# Editing a nanobody against YafQ

The target is the mRNA interferase YafQ from Chlamydiota.

Target sequence: MLKPKNTKQFKKDLKKYEHNKLILKELYLVIAYLLNEQVLPNQYRDHALLGNWQGRRECHIKNDTLLIYKLLPEERAIRFERIGSHSEVLNM

Starting nanobody, numbered sequentially along the chain: QLQLVESGGGLVQAGGSLRLSCTASGSTDFMGWFRQGPGKEREFVAYIDVRDGSTYYADSVKGRFTISRDNAKNTLYLQMNSLKSEDTAVYYCAATYIRSDISAVWGKGTRVTVSS

This is the structural model for those sequences.
């Protein structure tokens, strides 16, 4: 099981969803798959990012809500970096 | 530090029932069960949102398994009915905090063997 790590920006992003039961339900399921190193179901559209985000992965939690994360295999860890809409997390 | 202790595993005949328990040493936001069958990867079984009692099940166990929680005892239950040989696995209790960050803890597991 991978060790979860959280960036400061991820903690700020996550607070916006603390009362959103639908997003938190899907997030919990995605985290369960990722921590157990399981392939995410196709509905989450998990894939590698390129360019400025090279080395990160993105999956679709629900609707326009994305989770950005990085696998850290040498540390047996996963770093959660962003959660939010496309414009919030990718449009910089 | 939060600790999870599972119990209730054992040997049972196909078609039988078994109830798993998981006691948490503190508060959690979400609790659930995962399982790992022989030669298989660990898979999701069920979880409960501790805050409002909402439950969620994997399709493979829907209608046969029921997750519940006794808040006074900080104990999670998995009632497993109509057991099949493919339910043979080590069952892991898990708890997740989604407050200001993501934290997760896992139990050591309890073995369930379903004989045909």
């Amino acid at each position: 099981m991978l060790k979860p790590k959280n960036t400061k920006q991820f903690k700020k992003d996550l607070k916006k969803y603390e009362h959103n039961k639908l997003i938190l339900k899907e997030l919990y399921l995605v985290i369960a798959y990722l921590l157990n190193e399981q392939v995410l179901p196709n509905q989450y559209r998990d894939h590698a990012l390129l360019g400025n985000w090279q080395g990160r992965r993105e999956c679709h939690i629900k609707n326009d809500t994305l989770l950005i994360y990085k696998l850290l295999p040498e540390e047996r860890a996963i770093r959660f970096e962003r959660i939010g809409s496309h414009s919030e997390v990718l449009n910089m | 530090q939060l600790q999870l202790v599972e119990s209730g595993g054992g040997l049972v005949q196909a078609g039988g029932s078994l109830r798993l328990s998981c006691t948490a040493s503190g508060s959690t936001d979400f609790m659930g069960w995962f399982r790992q069958g022989p030669g298989k990867e660990r898979e999701f079984v069920a979880y409960i949102d501790v805050r409002d009692g909402s439950t969620y099940y994997a399709d493979s166990v829907k209608g046969r398994f029921t997750i519940s929680r006794d808040n006074a005892k900080n104990t999670l239950y998995l009632q497993m009915n109509s057991l099949k040989s493919e339910d043979t696995a080590v069952y892991y209790c898990a708890a997740t905090y989604i407050r200001s960050d993501i934290s997760a803890v896992w139990g050591k597991g309890t073995r369930v063997t379903v004989s045909s």

Every structure here is computed, and every statement about binding is a prediction from a modeled interface, not a measurement.

## 1. F30M and R51K

The predicted binding call for F30M with R51K is no change from the starting design. In the binder's CDR1, methionine lies against target Y28 as phenylalanine does, although binder Y47 loses its contact with that ring. In CDR2, R51 only grazes target L24, and lysine finds no steady partner. The starting design remains the current lead.

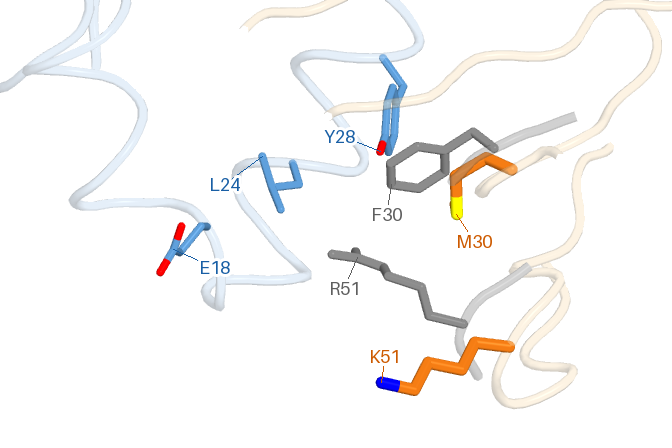
F30M and R51K with target E18, L24 and Y28, showing old side chains in gray, new ones in orange and target residues in blue. Only one of the repeated predictions is pictured each time, with dashes for its possible hydrogen bonds; the description keeps to bonds found in a majority of the models.

## 2. Y56L

For Y56L, the predicted verdict is neutral. At the far end of CDR2, the tyrosine rests on target K25, whereas leucine meets target L29. One packing contact plausibly pays for the other, and the edit is not kept.

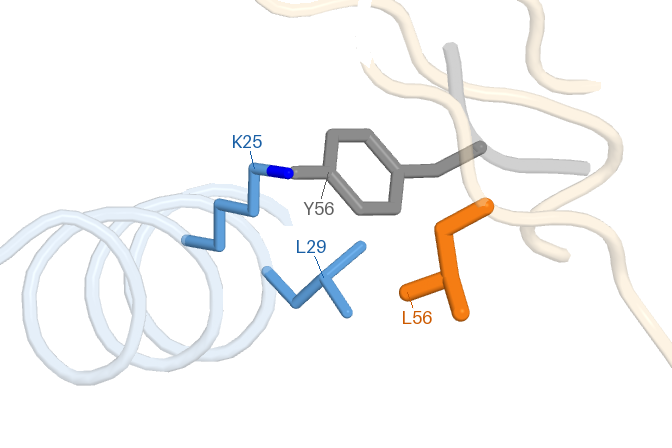
Y56L beside target K25 and L29.

## 3. G32R and Y56E

With G32R and Y56E, the modeled complex seems far more loosely bound, and the variant is dropped. It cannot be placed reliably on the target, so there are no new contacts to read. Binder G32 lies in the strand after CDR1, and I suspect a long, charged arginine has no room there. The glutamate also removes the ring that meets target K25, so this variant cannot separate the two effects.

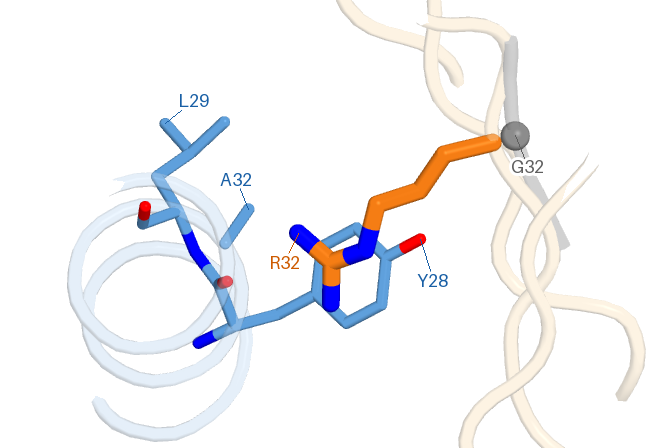
G32R laid onto the earlier design's pose, with target Y28, L29 and A32.

## 4. Y56E and T96W

The modeled complex suggests that Y56E with T96W leaves binding about where the current lead has it. Binder E56 gives up the contact with target K25 and forms no steady salt bridge, despite the opposite charges. At the base of CDR3, tryptophan sits on target A32 where threonine meets target Y28. Neither edit is carried forward.

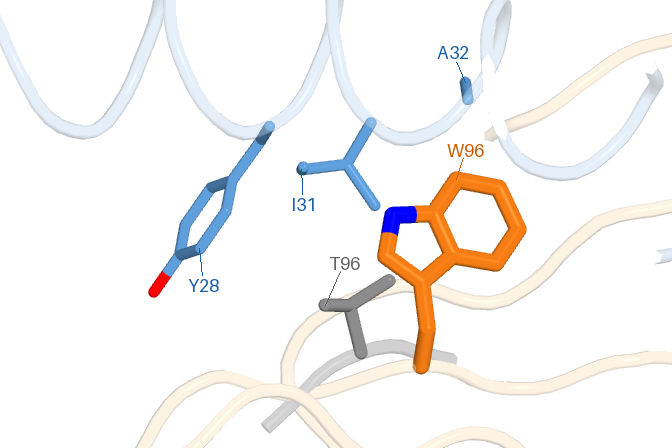
T96W with target Y28, I31 and A32.

## 5. F30Y and Y56E

The computed call for F30Y with Y56E is no change, and the current lead stands. Binder Y30 preserves the aromatic packing against target Y28, while E56 again has no lasting partner. Since Y56E is tolerated in two different pairings, G32R becomes the likelier cause of the loss in variant 3.

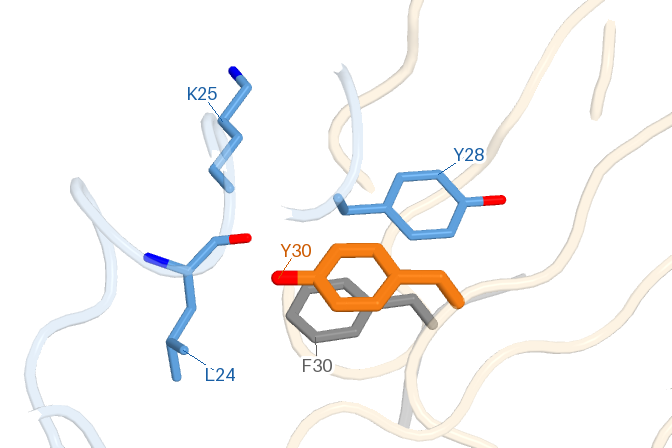
F30Y near target L24, K25 and Y28.

## 6. Y47W and R99W

For Y47W with R99W, the predicted verdict is a large gain. In CDR3, R99 hardly reaches target L14, but tryptophan lies against target L14, E18 and L24 and hydrogen-bonds to target Y28. A broad indole suits a patch made of leucines and the aliphatic stem of a glutamate. At the start of CDR2, W47 keeps the packing against target Y28 and L29 and adds a hydrogen bond to the backbone of target K25.

The whole pose shifts as well. Binder F34 moves from target A32 to L29 and Y33, binder E41 reaches target V39, and binder I102 loses its backbone hydrogen bond to target N6. This variant alone cannot divide the credit, and both edits enter the current lead.

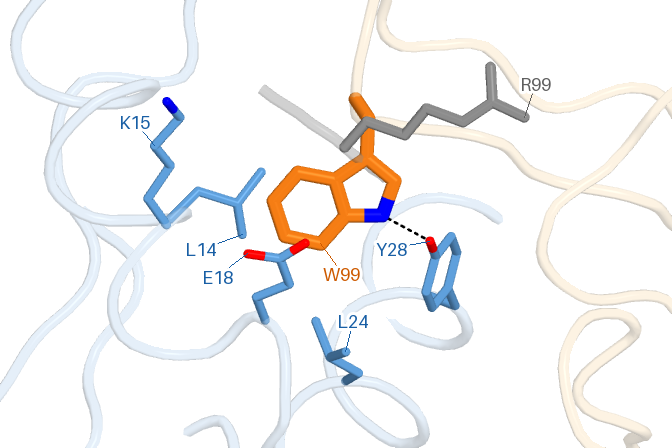
R99W among target L14, K15, E18, L24 and Y28.

## 7. Y97F and I102V

With Y97F and I102V, both in CDR3, the predicted complex seems more loosely bound. Binder position 97 only brushes target Y28, with or without its hydroxyl. Binder I102 nestles among target P4, N6, F10, I31 and F80, and the shorter valine no longer reaches F10. An underfilled hydrophobic pocket is the natural reading, though the edits are not separated. Both are discarded.

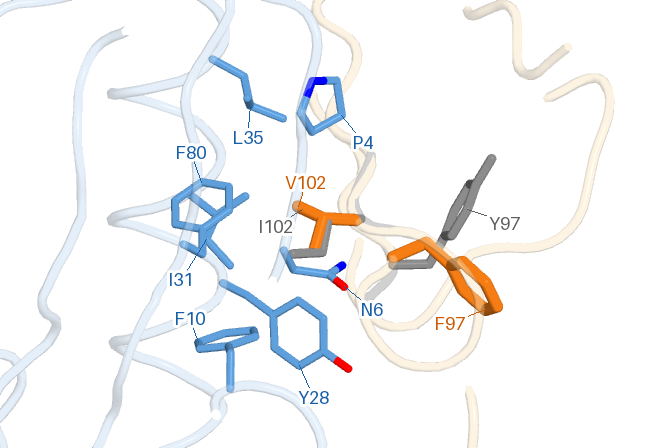
I102V and Y97F with target P4, N6, F10, Y28, I31 and F80.

## 8. W99V

The model suggests that W99V loosens binding relative to the current lead. Valine makes no steady contact, so the packing against target L14, E18 and L24 goes, along with the hydrogen bond to target Y28. Binder W106 also comes away from target A32. This single edit supports a contribution from the tryptophan itself, probably through its reach, and W99 stays.

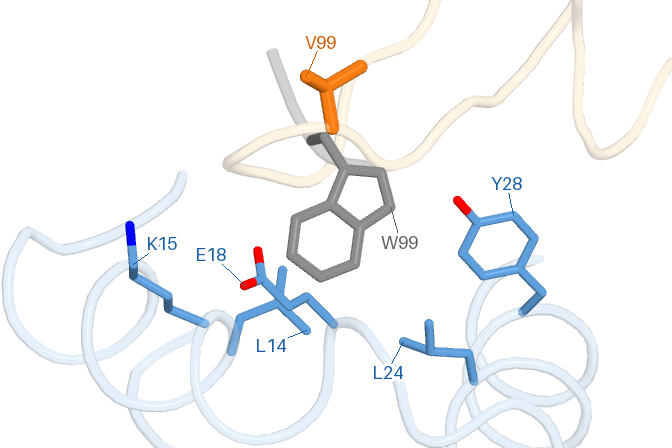
W99V facing target L14, E18, L24 and Y28.

## 9. W99Y and S103D

The predicted call for W99Y with S103D is a loss. Tyrosine only skims target E18, L24 and Y28, which suggests that a smaller aromatic ring cannot cover this patch. Further along CDR3, S103 grazes target L35, and aspartate grazes both L35 and P4, bringing a charge near nonpolar target side chains. Either edit could contribute, and neither is kept.

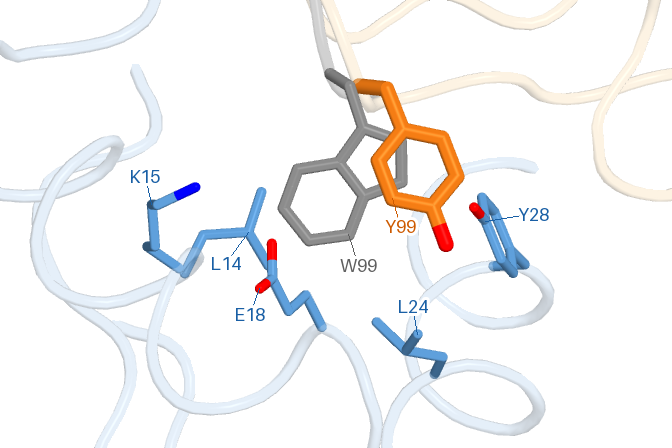
W99Y with target L14, E18, L24 and Y28.

## 10. W47Y and T96V

For W47Y with T96V, the computed verdict is a gain. Valine is nearly the shape of threonine, with a methyl in place of the hydroxyl, and it extends the contact from target Y28 to I31 and A32. That chemistry suits this nonpolar face of the target helix. The restored binder Y47 rests on target K25 and Y28, giving up the tryptophan's hydrogen bond and its contact with target L29.

Nearby, target Y28 gains a hydrogen bond with the backbone of binder G32 and packing from binder F34, while parting from binder D29. Binder F30 trades target K25 for L24. The valine is an attractive explanation, but it is not isolated, and both edits pass into the current lead.

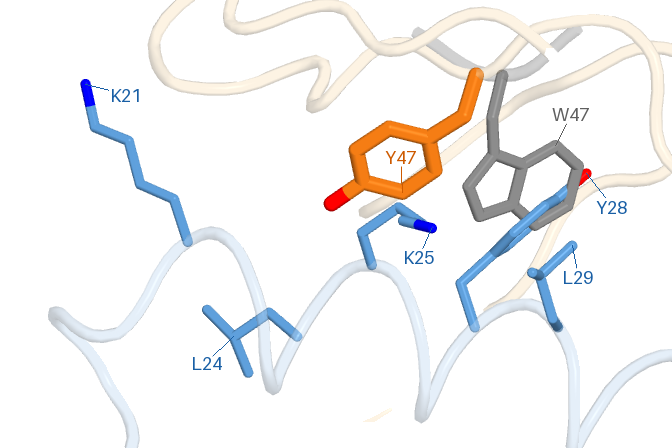
W47Y alongside target K21, L24, K25, Y28 and L29.

## 11. I98Y and I102V

With I98Y and I102V, the modeled complex seems much more loosely bound, and the pair is dropped. In the current lead, I98 of CDR3 touches target L14. Tyrosine adds target L24, L27, Y28 and I31, with hydrogen bonds to the backbone of L24 and Y28. However, binder V96 loses target A32, and binder S100 loses its backbone hydrogen bond to target K11.

Binder V102 keeps target F10, I31 and F80, but exchanges packing on target P4 and N6 for a backbone hydrogen bond to N6. Perhaps the bulky tyrosine wins its contacts by unseating the rest of the loop.

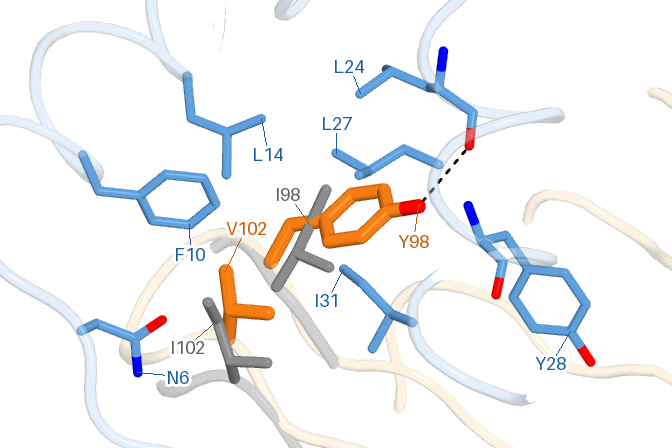
I102V and I98Y with target N6, F10, L14, L24, L27, Y28 and I31.

## 12. Y47V and V96W

The modeled complex suggests that Y47V with V96W greatly loosens binding. Binder V47 scarcely reaches target K25 and leaves target Y28. Binder W96 contacts target Y28 and A32 and hydrogen-bonds to the Y28 backbone, but loses target I31. The contacts that binder F30, G32 and F34 gain in variant 10 disappear too. Tryptophan is tolerated in variant 4, so its cost, if any, may depend on the closer fit around valine. The current lead stands.

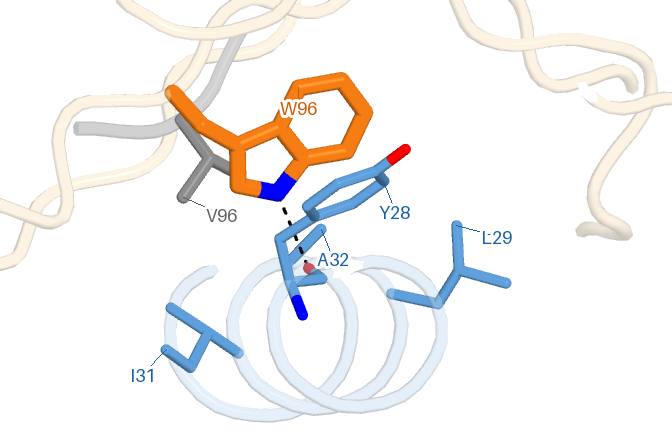
V96W against target Y28, L29, I31 and A32.

## 13. R51S

The predicted call for R51S is a large loss. This CDR2 arginine has no steady target contact, and serine merely brushes target K21, so the local contacts do not explain the result. Elsewhere, binder F30 loses target L24, and target Y28 loses binder G32 and F34 while gaining binder I98. An indirect role in loop shape or electrostatics is possible, and R51 is retained.

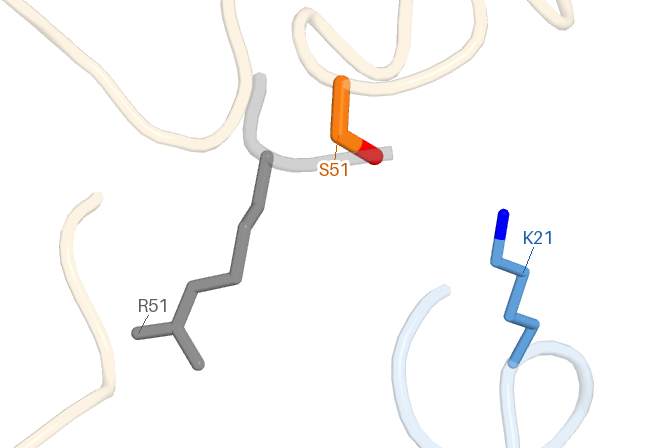
R51S near target K21.

## 14. T28S

For T28S in the binder's CDR1, the predicted verdict is neutral. Neither threonine nor serine engages the target steadily, so removing a methyl group here seems to matter little. The edit is not kept.

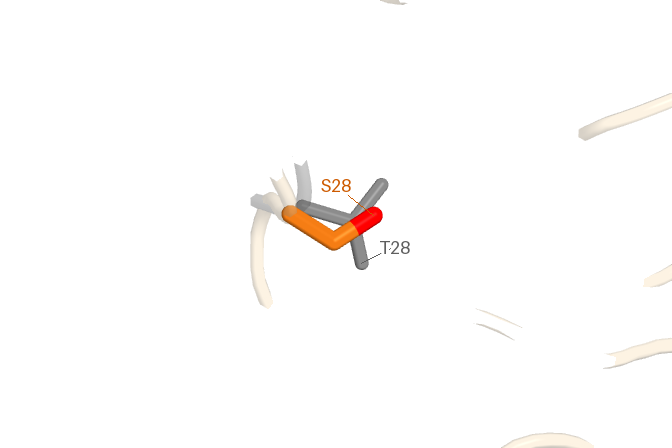
T28S, with no target residue close enough to draw.

## 15. Y47A and I98V

With Y47A and I98V, the modeled complex seems about as tightly bound as the current lead, which stays in place. Alanine gives up target K25 and Y28, while binder V98 keeps target L14 and adds Y28. Binder D29 also reaches target Y28, and binder F30 moves from target L24 to K25 and L29, perhaps compensating for the missing ring. Binder G32 and F34 lose target Y28 here too, so that change alone is unlikely to explain variants 12 and 13.

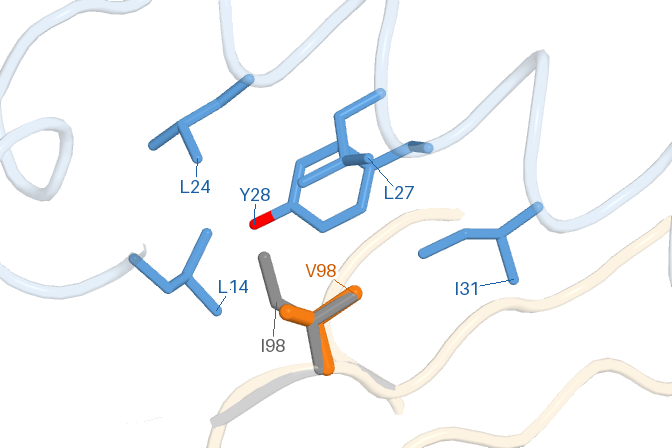
I98V with target L14, L24, L27, Y28 and I31.

## 16. D29E

The model suggests that D29E tightens binding relative to the current lead. The edit lengthens an acidic CDR1 side chain by one methylene without changing its charge. Neither residue holds a steady contact with the target, so the contacts leave this gain unexplained. Binder E29 is carried into the current lead.

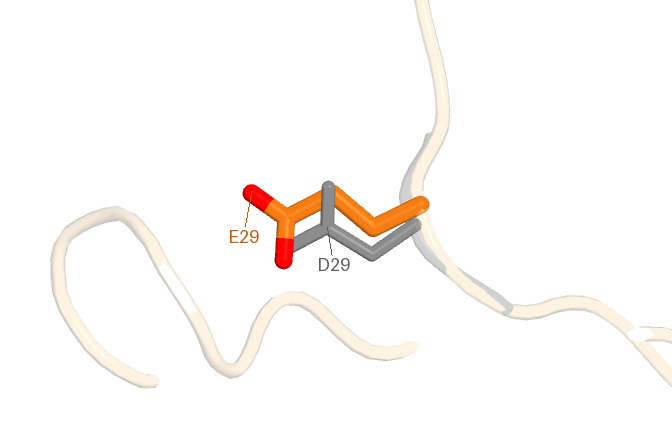
D29E, with no target residue near enough to be shown.

## 17. Y47S and V96K

The computed call for Y47S with V96K is a large loss, and no reliable binding arrangement emerges. Serine removes the ring that lies on target K25 and Y28, while lysine puts a charge where valine meets target Y28, I31 and A32. Because a small residue at binder position 47 is tolerated in variant 15, I suspect mainly the cost of burying the lysine. Both edits are discarded.

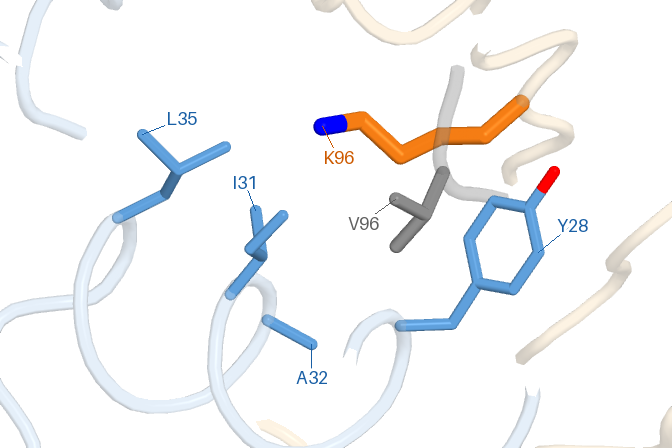
V96K with target Y28, I31, A32 and L35.

## 18. V96Y

For V96Y, the predicted verdict is a large loss. Tyrosine meets the same target residues as valine, Y28, I31 and A32, and binder D101 gains a hydrogen bond to target N6. Yet binder F30, F34 and Y56 lose target L24, Y28 and L22, respectively. The larger side chain probably props the surfaces apart, and V96 stays.

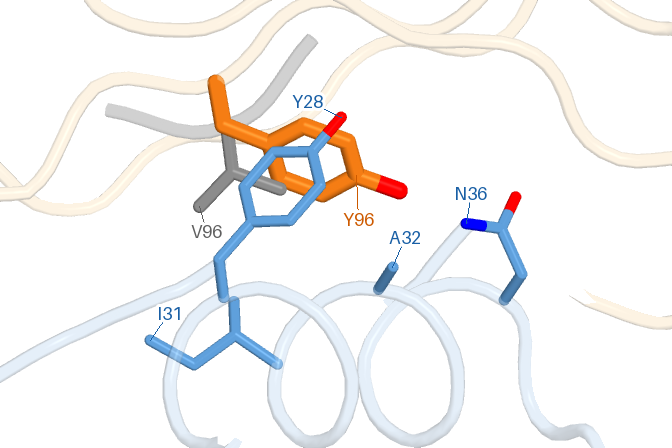
V96Y beside target Y28, I31, A32 and N36.

## The final design

The best design is variant 16, which differs from the start by D29E, T96V and R99W. It is predicted to bind far better than the starting nanobody, with a confidently modeled interface.

Final sequence: QLQLVESGGGLVQAGGSLRLSCTASGSTEFMGWFRQGPGKEREFVAYIDVRDGSTYYADSVKGRFTISRDNAKNTLYLQMNSLKSEDTAVYYCAAVYIWSDISAVWGKGTRVTVSS

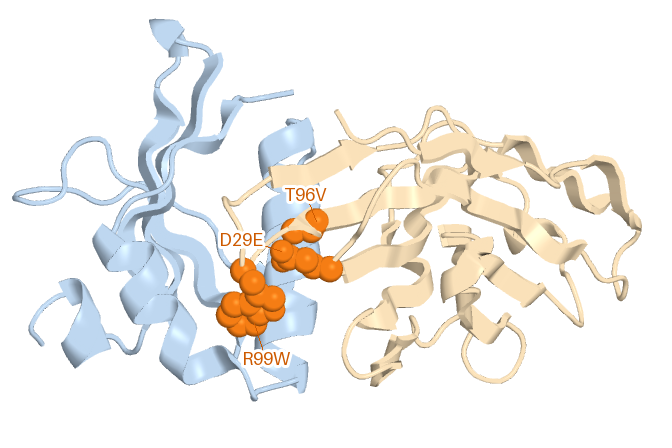
The whole final complex, with the target in pale blue, the binder in pale orange and side chains that differ from the start as orange spheres.

## What this target wants from a binder

The predictions favor a closely fitted, largely hydrophobic surface around target Y28 and its helix. Binder F30, F34, Y47 and V96 surround that tyrosine, and the backbones of binder G32 and A94 hydrogen-bond to it. At binder position 96 they favor a compact nonpolar side chain. Position 99 calls for a broad one, with tryptophan spanning target L14, E18 and L24.

Aliphatic residues suit the other hydrophobic sites under CDR3: binder I98 meets target L14, L27 and I31, and binder I102 meets target F10, I31 and F80. Around them, binder D101 forms a salt bridge with target K11, and binder W106 covers target A32 and N36. The predictions also favor binder E29 and R51, for reasons the contacts do not reveal, while positions 28, 30, 47 and 56 show some tolerance.

They argue against bulk in place of V96, a smaller residue at 99 and serine at 51. On the weaker evidence of paired edits, they also disfavor long, positively charged side chains at binder positions 32 and 96, tyrosine at 98 and shortening I102.